# Nanobody design against a Tol-Pal-associated thioesterase

The target is the Tol-Pal system-associated acyl-CoA thioesterase from Pseudomonadota. The site spans helices, strands and loops, and mixes aliphatic side chains with charged and polar ones.

Target sequence: MPAFPEDSVFAHPVRVYYQDTDTGGVVYHASYLNFLERARYEWLRDIGFSVDFLIKEHKTIFLIRSLSIEYFKPAVLDDLLQVTVKVVDMGRSHITLSQQVIRDQVNLVSATIHVVCVSVDNLRPIRIPIPLLQRINP

Starting nanobody (VHH): DVQLQESGGGLVQAGGSLRLSCAASGSIDSFLLTGWWRQAPGKEREFVARITRGGDTNLADSVKGRFTISIDSAENTLALQMNRLKPEDTAVYYCFAVDSYLYWGQGTQVTVSS

Residues are numbered sequentially along each chain, without an antibody numbering scheme. All structures and outcomes here are computed predictions, and real binding may differ. Each step makes one mutation in the best design so far.

Step 1. S100A, in CDR3, leaves the ranking about the same. Ser100 hydrogen-bonds to target Glu37 and rests against target Ile64, with which it also shares a backbone hydrogen bond. Alanine keeps only the backbone bond, suggesting that the hydroxyl is dispensable here, although a new bond from binder Asn58 to the backbone of target Asp121 may compensate. Serine stays.

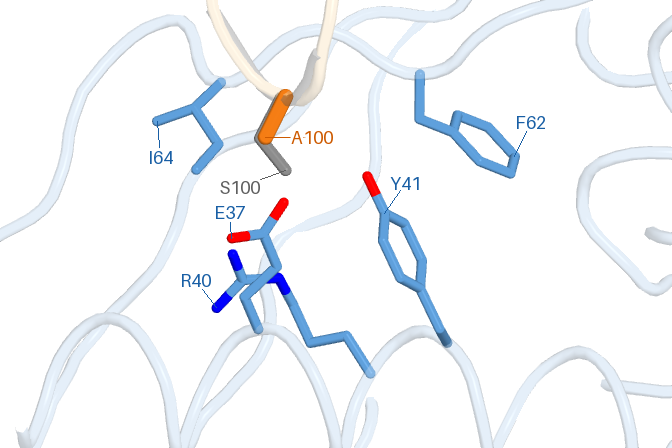
S100A near target Glu37, Arg40, Tyr41 and Ile64, with the old side chain gray, the new one orange and target residues blue. Dashes in these pictures mark polar contacts in a single prediction; the text goes by what most predictions agree on, which may be fewer bonds.

Step 2. L33N, in CDR1, brings a large predicted loss. Leu33 lies against target Ile61 and Val120, whereas the asparagine variant cannot be placed on the target with confidence. A polar amide is probably a poor partner for these nonpolar side chains, and leucine is retained.

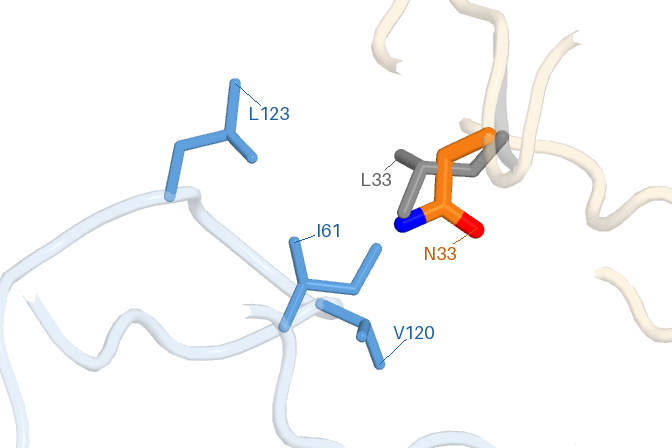
L33N laid onto the earlier design's pose, with target Ile61, Val120 and Leu123.

Step 3. R50W, in CDR2, is predicted to improve binding. Arg50 forms a salt bridge with target Asp121 and a hydrogen bond to the backbone of target Val120. Tryptophan instead covers target Ile55 and Val120 while hydrogen-bonding to Asp121. The indole seems to suit this mixed surface by offering both a broad nonpolar face and a hydrogen-bond donor. R50W is carried forward.

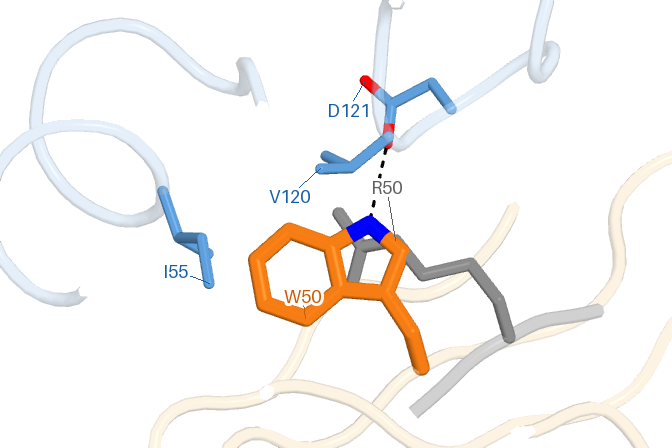
R50W with target Ile55, Val120 and Asp121.

Step 4. D99Y, in CDR3, ranks worse. Asp99 sits near the like charge of target Glu37. Tyrosine removes that pairing, contacts target Glu37 and Tyr41, and bonds to Tyr41 through its backbone. These apparently favorable changes do not explain the loss. Aspartate stays.

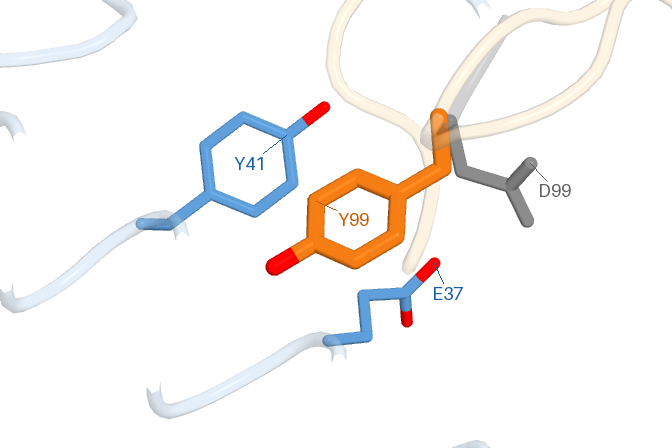
D99Y beside target Glu37 and Tyr41.

Step 5. With S100Y, the modelled interface deteriorates sharply. In the best design so far, Ser100 hydrogen-bonds to target Glu37 and Arg40. Tyrosine keeps the Arg40 bond and the backbone bond to target Ile64, and leans on target Arg40 and Tyr41, but loses Glu37. Since alanine also gives up Glu37 and is tolerated, the ring's bulk is the likelier cause. The mutation is dropped.

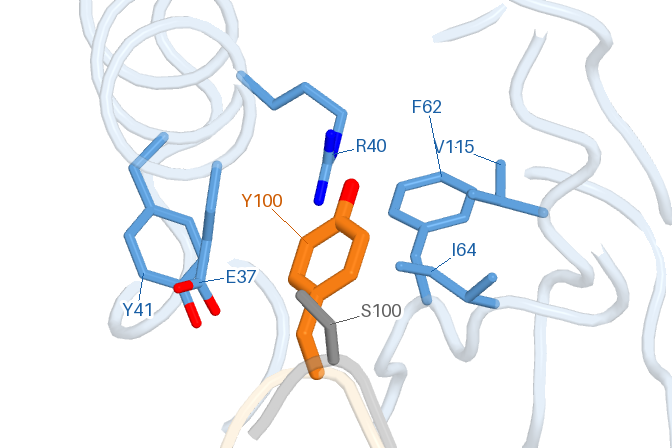
S100Y among target Glu37, Arg40, Tyr41, Phe62 and Ile64.

Step 6. The predicted effect of L102Y, in CDR3, is strongly negative. Leu102 contacts target Leu123. Tyrosine reaches target Leu63 as well, but the binder's framework Trp104 loses its own contact with Leu123. The larger, more polar side chain may disturb this hydrophobic cluster, and leucine stays.

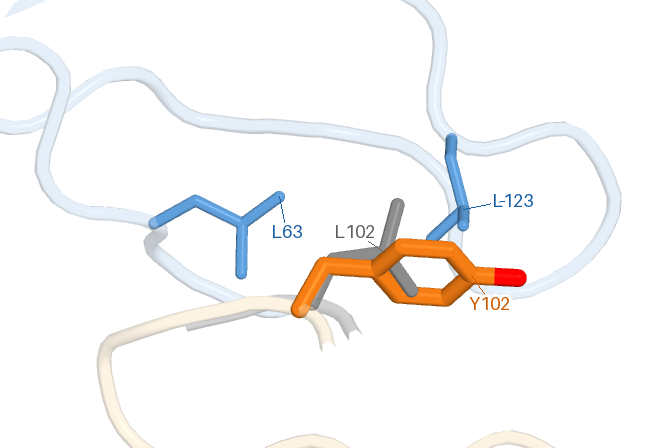
L102Y with target Leu63 and Leu123.

Step 7. G54L, in CDR2, gives a predicted gain. Gly54 has no consistent contact with the target, while leucine rests against target Asp52 on a helix. The benefit may come from covering more surface, since even a charged residue offers carbon atoms to pack against. G54L joins R50W in the best design so far.

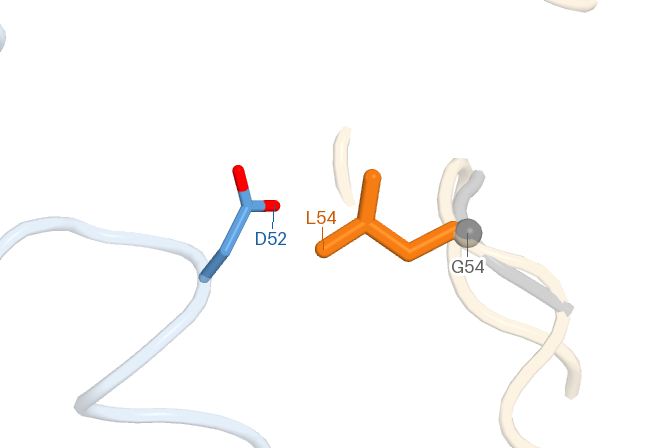
G54L beside target Asp52.

Step 8. D99Y, now in the design containing Leu54, is predicted to impair binding. Tyrosine again replaces the like-charge pairing with contacts to target Glu37 and Tyr41. This time the surroundings shift too: binder Ser100 trades a hydrogen bond to target Arg40 for one to Tyr41, binder Leu32 leaves Tyr41, and binder Trp50 loses its bond to target Asp121. Two losses suggest that the ring fits poorly, though these shifts cannot explain step 4. Asp99 remains.

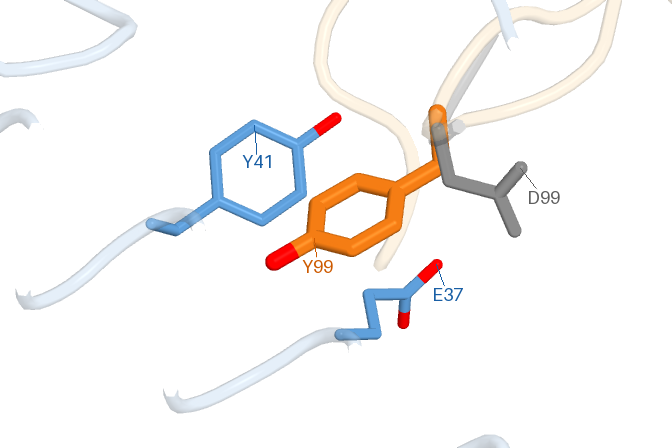
D99Y in the Leu54 design, with target Glu37 and Tyr41.

Step 9. R53N, in CDR2, produces a predicted loss. Arg53 forms a salt bridge with target Asp52 while lying near the positive target Arg45. Asparagine has no lasting contact, and binder Asp56 gains a salt bridge with target Lys56 but also approaches the negative Asp52. The arginine's attraction to Asp52 appears to outweigh any repulsion from Arg45, and it is kept.

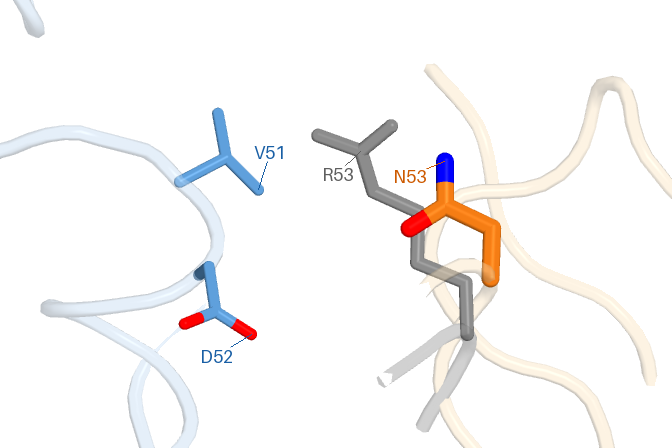
R53N near target Val51 and Asp52.

Step 10. R53L ranks far worse. Leucine likewise gives up the bridge to target Asp52 and finds no stable partner. Binder Asp56 again nears Asp52, now without gaining a salt bridge to target Lys56, and binder Trp50 loses its bond to target Asp121. Those differences may explain why leucine fares worse than asparagine. Arg53 stays.

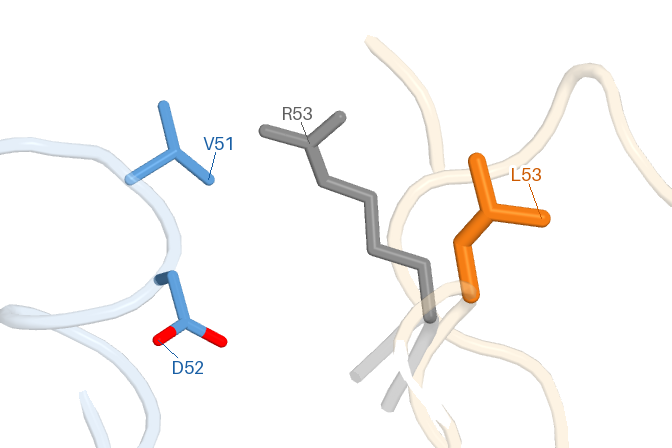
R53L near target Val51 and Asp52.

Step 11. D99K has an essentially neutral predicted effect. Lysine turns the like-charge pairing with target Glu37 into a salt bridge, yet no benefit follows. Together with the tyrosine results, this suggests that repulsion at this position costs little. The mutation is not adopted.

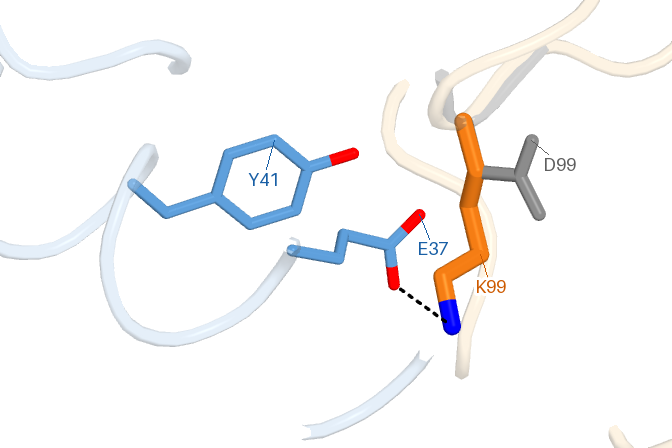
D99K with target Glu37 and Tyr41.

Step 12. With V98A, in CDR3, the modelled interface improves. Val98 sits against target Ile61, whereas alanine only grazes target Ile61 and Leu63. Meanwhile, binder Leu32 gains contact with Ile61, binder Asp56 meets target Lys56, and binder Ser100 hydrogen-bonds to target Tyr41. The smaller side chain may let the surrounding loops settle closer. V98A is carried forward.

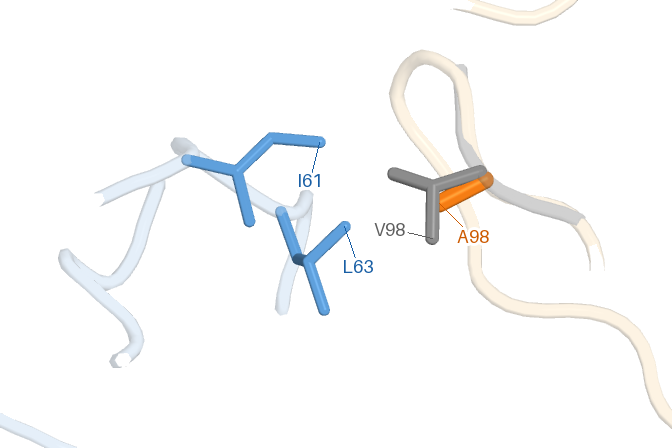
V98A beside target Ile61 and Leu63.

Step 13. L33F is predicted to impair binding. Leu33 now contacts target Ile55 and Val120. Phenylalanine keeps Val120 but exchanges Ile55 for target Ile61, which binder Leu32 then loses. The ring may compete with its neighbor for space, so shape seems to matter here as well as hydrophobicity. Leucine is retained.

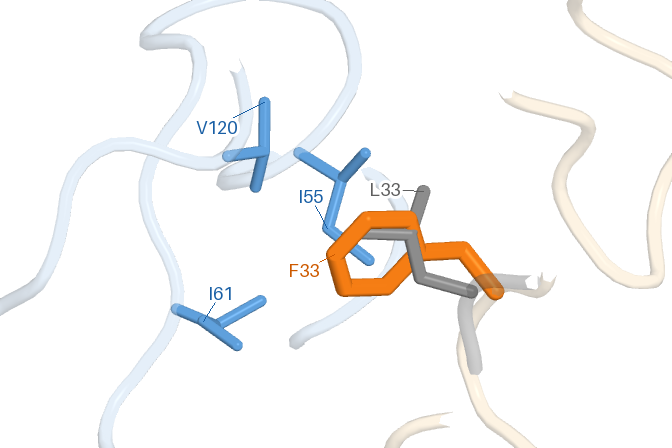
L33F among target Ile55, Ile61 and Val120.

Step 14. For Y101R, in CDR3, the predicted effect is negative. Tyr101 lies against target Ile64, while arginine merely brushes target Leu63. A flexible, charged chain probably covers this nonpolar strand less well than a ring does. Tyrosine stays.

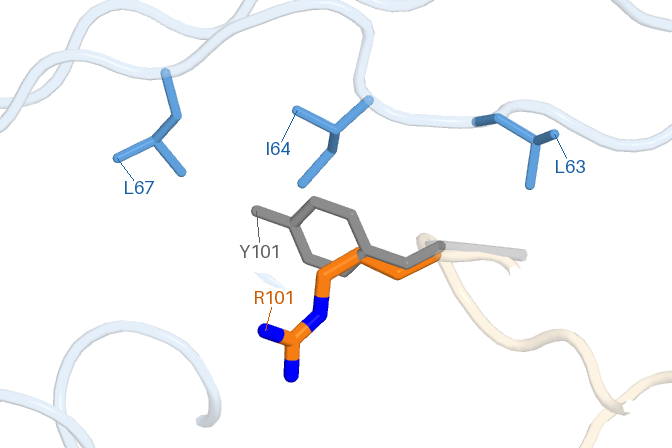
Y101R with target Leu63, Ile64 and Leu67.

Step 15. N58K, in CDR2, ranks about level with the best design so far. Asn58 hydrogen-bonds to target Asp121, and lysine replaces that bond with packing and a salt bridge. Either polar partner appears adequate, perhaps because the cost of desolvating a charge offsets its attraction. Asparagine is kept.

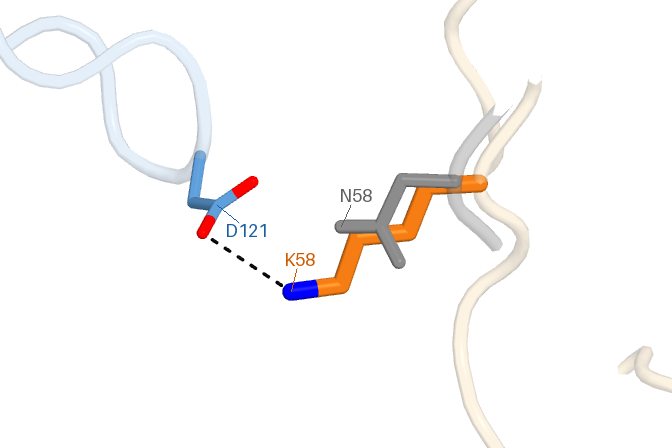
N58K beside target Asp121.

Step 16. L32H, in CDR1, yields no clear predicted gain or loss. Leu32 touches target Tyr41, Val51 and Ile61, and histidine keeps the first two. The position seems to tolerate some polarity, and the Ile61 contact alone is therefore unlikely to explain the gain in step 12. Leu32 remains.

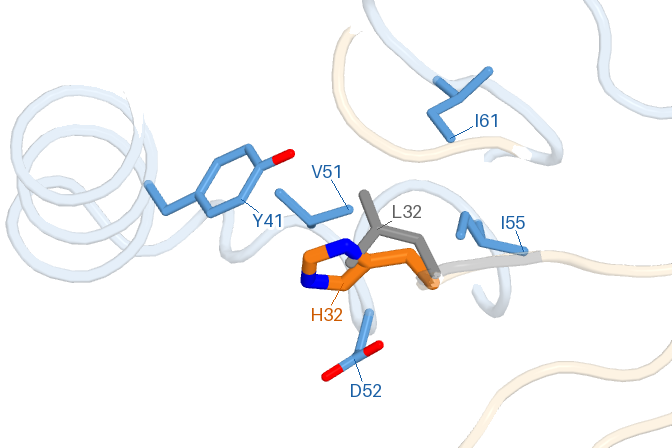
L32H among target Tyr41, Val51, Ile55 and Ile61.

Step 17. Y101G causes a large predicted loss. Glycine gives up the ring's contact with target Ile64 and scarcely reaches target Leu63, while binder Leu32 separates from target Tyr41. As with arginine, uncovering Ile64 is a likely cause, and added loop flexibility may deepen the loss. Tyr101 is retained.

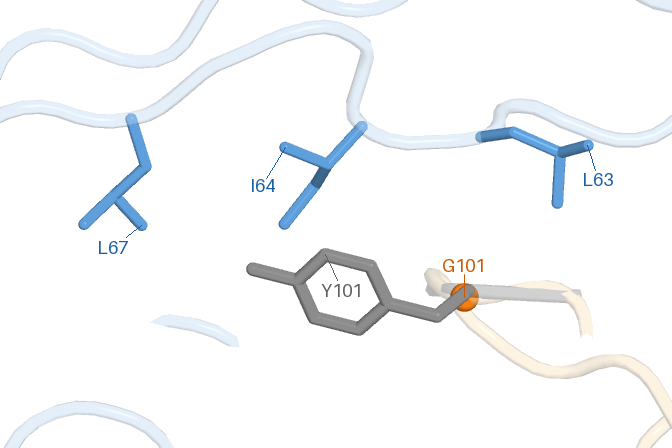
Y101G with target Leu63, Ile64 and Leu67.

The best design overall is R50W+G54L+V98A. It ranks far better than the starting nanobody, and its interface is predicted with confidence.

Final sequence: DVQLQESGGGLVQAGGSLRLSCAASGSIDSFLLTGWWRQAPGKEREFVAWITRLGDTNLADSVKGRFTISIDSAENTLALQMNRLKPEDTAVYYCFAADSYLYWGQGTQVTVSS

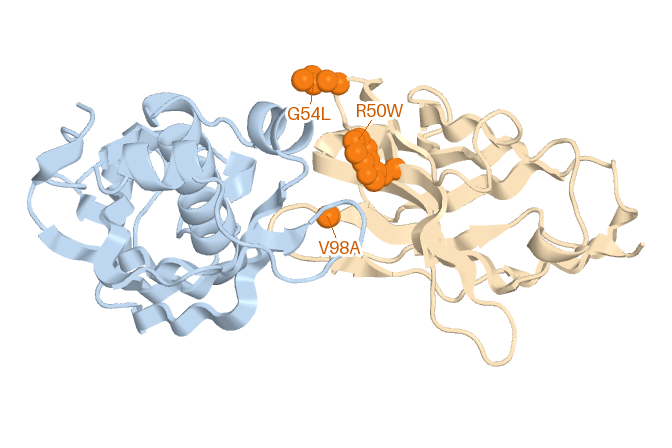
The whole final complex, with the target pale blue, the binder pale orange and the side chains of R50W+G54L+V98A as orange spheres.

The predictions favor a binder that covers the target's aliphatic surface with closely fitting side chains. Binder Leu33 and Trp50 share target Ile55 and Val120, the Tyr101 ring covers target Ile64, and Leu102 joins framework Trp37 and Trp104 around target Leu123. Small residues suit binder positions 98 and 100, the latter pairing its backbone with that of target Ile64.

Among the target's charged residues, Asp52 is best served by a salt bridge from binder Arg53 and packing from Leu54, while target Asp121 accepts hydrogen bonds from binder Trp50 and Asn58. The binder tolerates histidine at 32 and lysine at 58 or 99, but the extra salt bridges bring no predicted gain. The predictions argue against asparagine or phenylalanine at binder position 33, tyrosine at 99, 100 or 102, and giving up either the charge of Arg53 or the ring of Tyr101.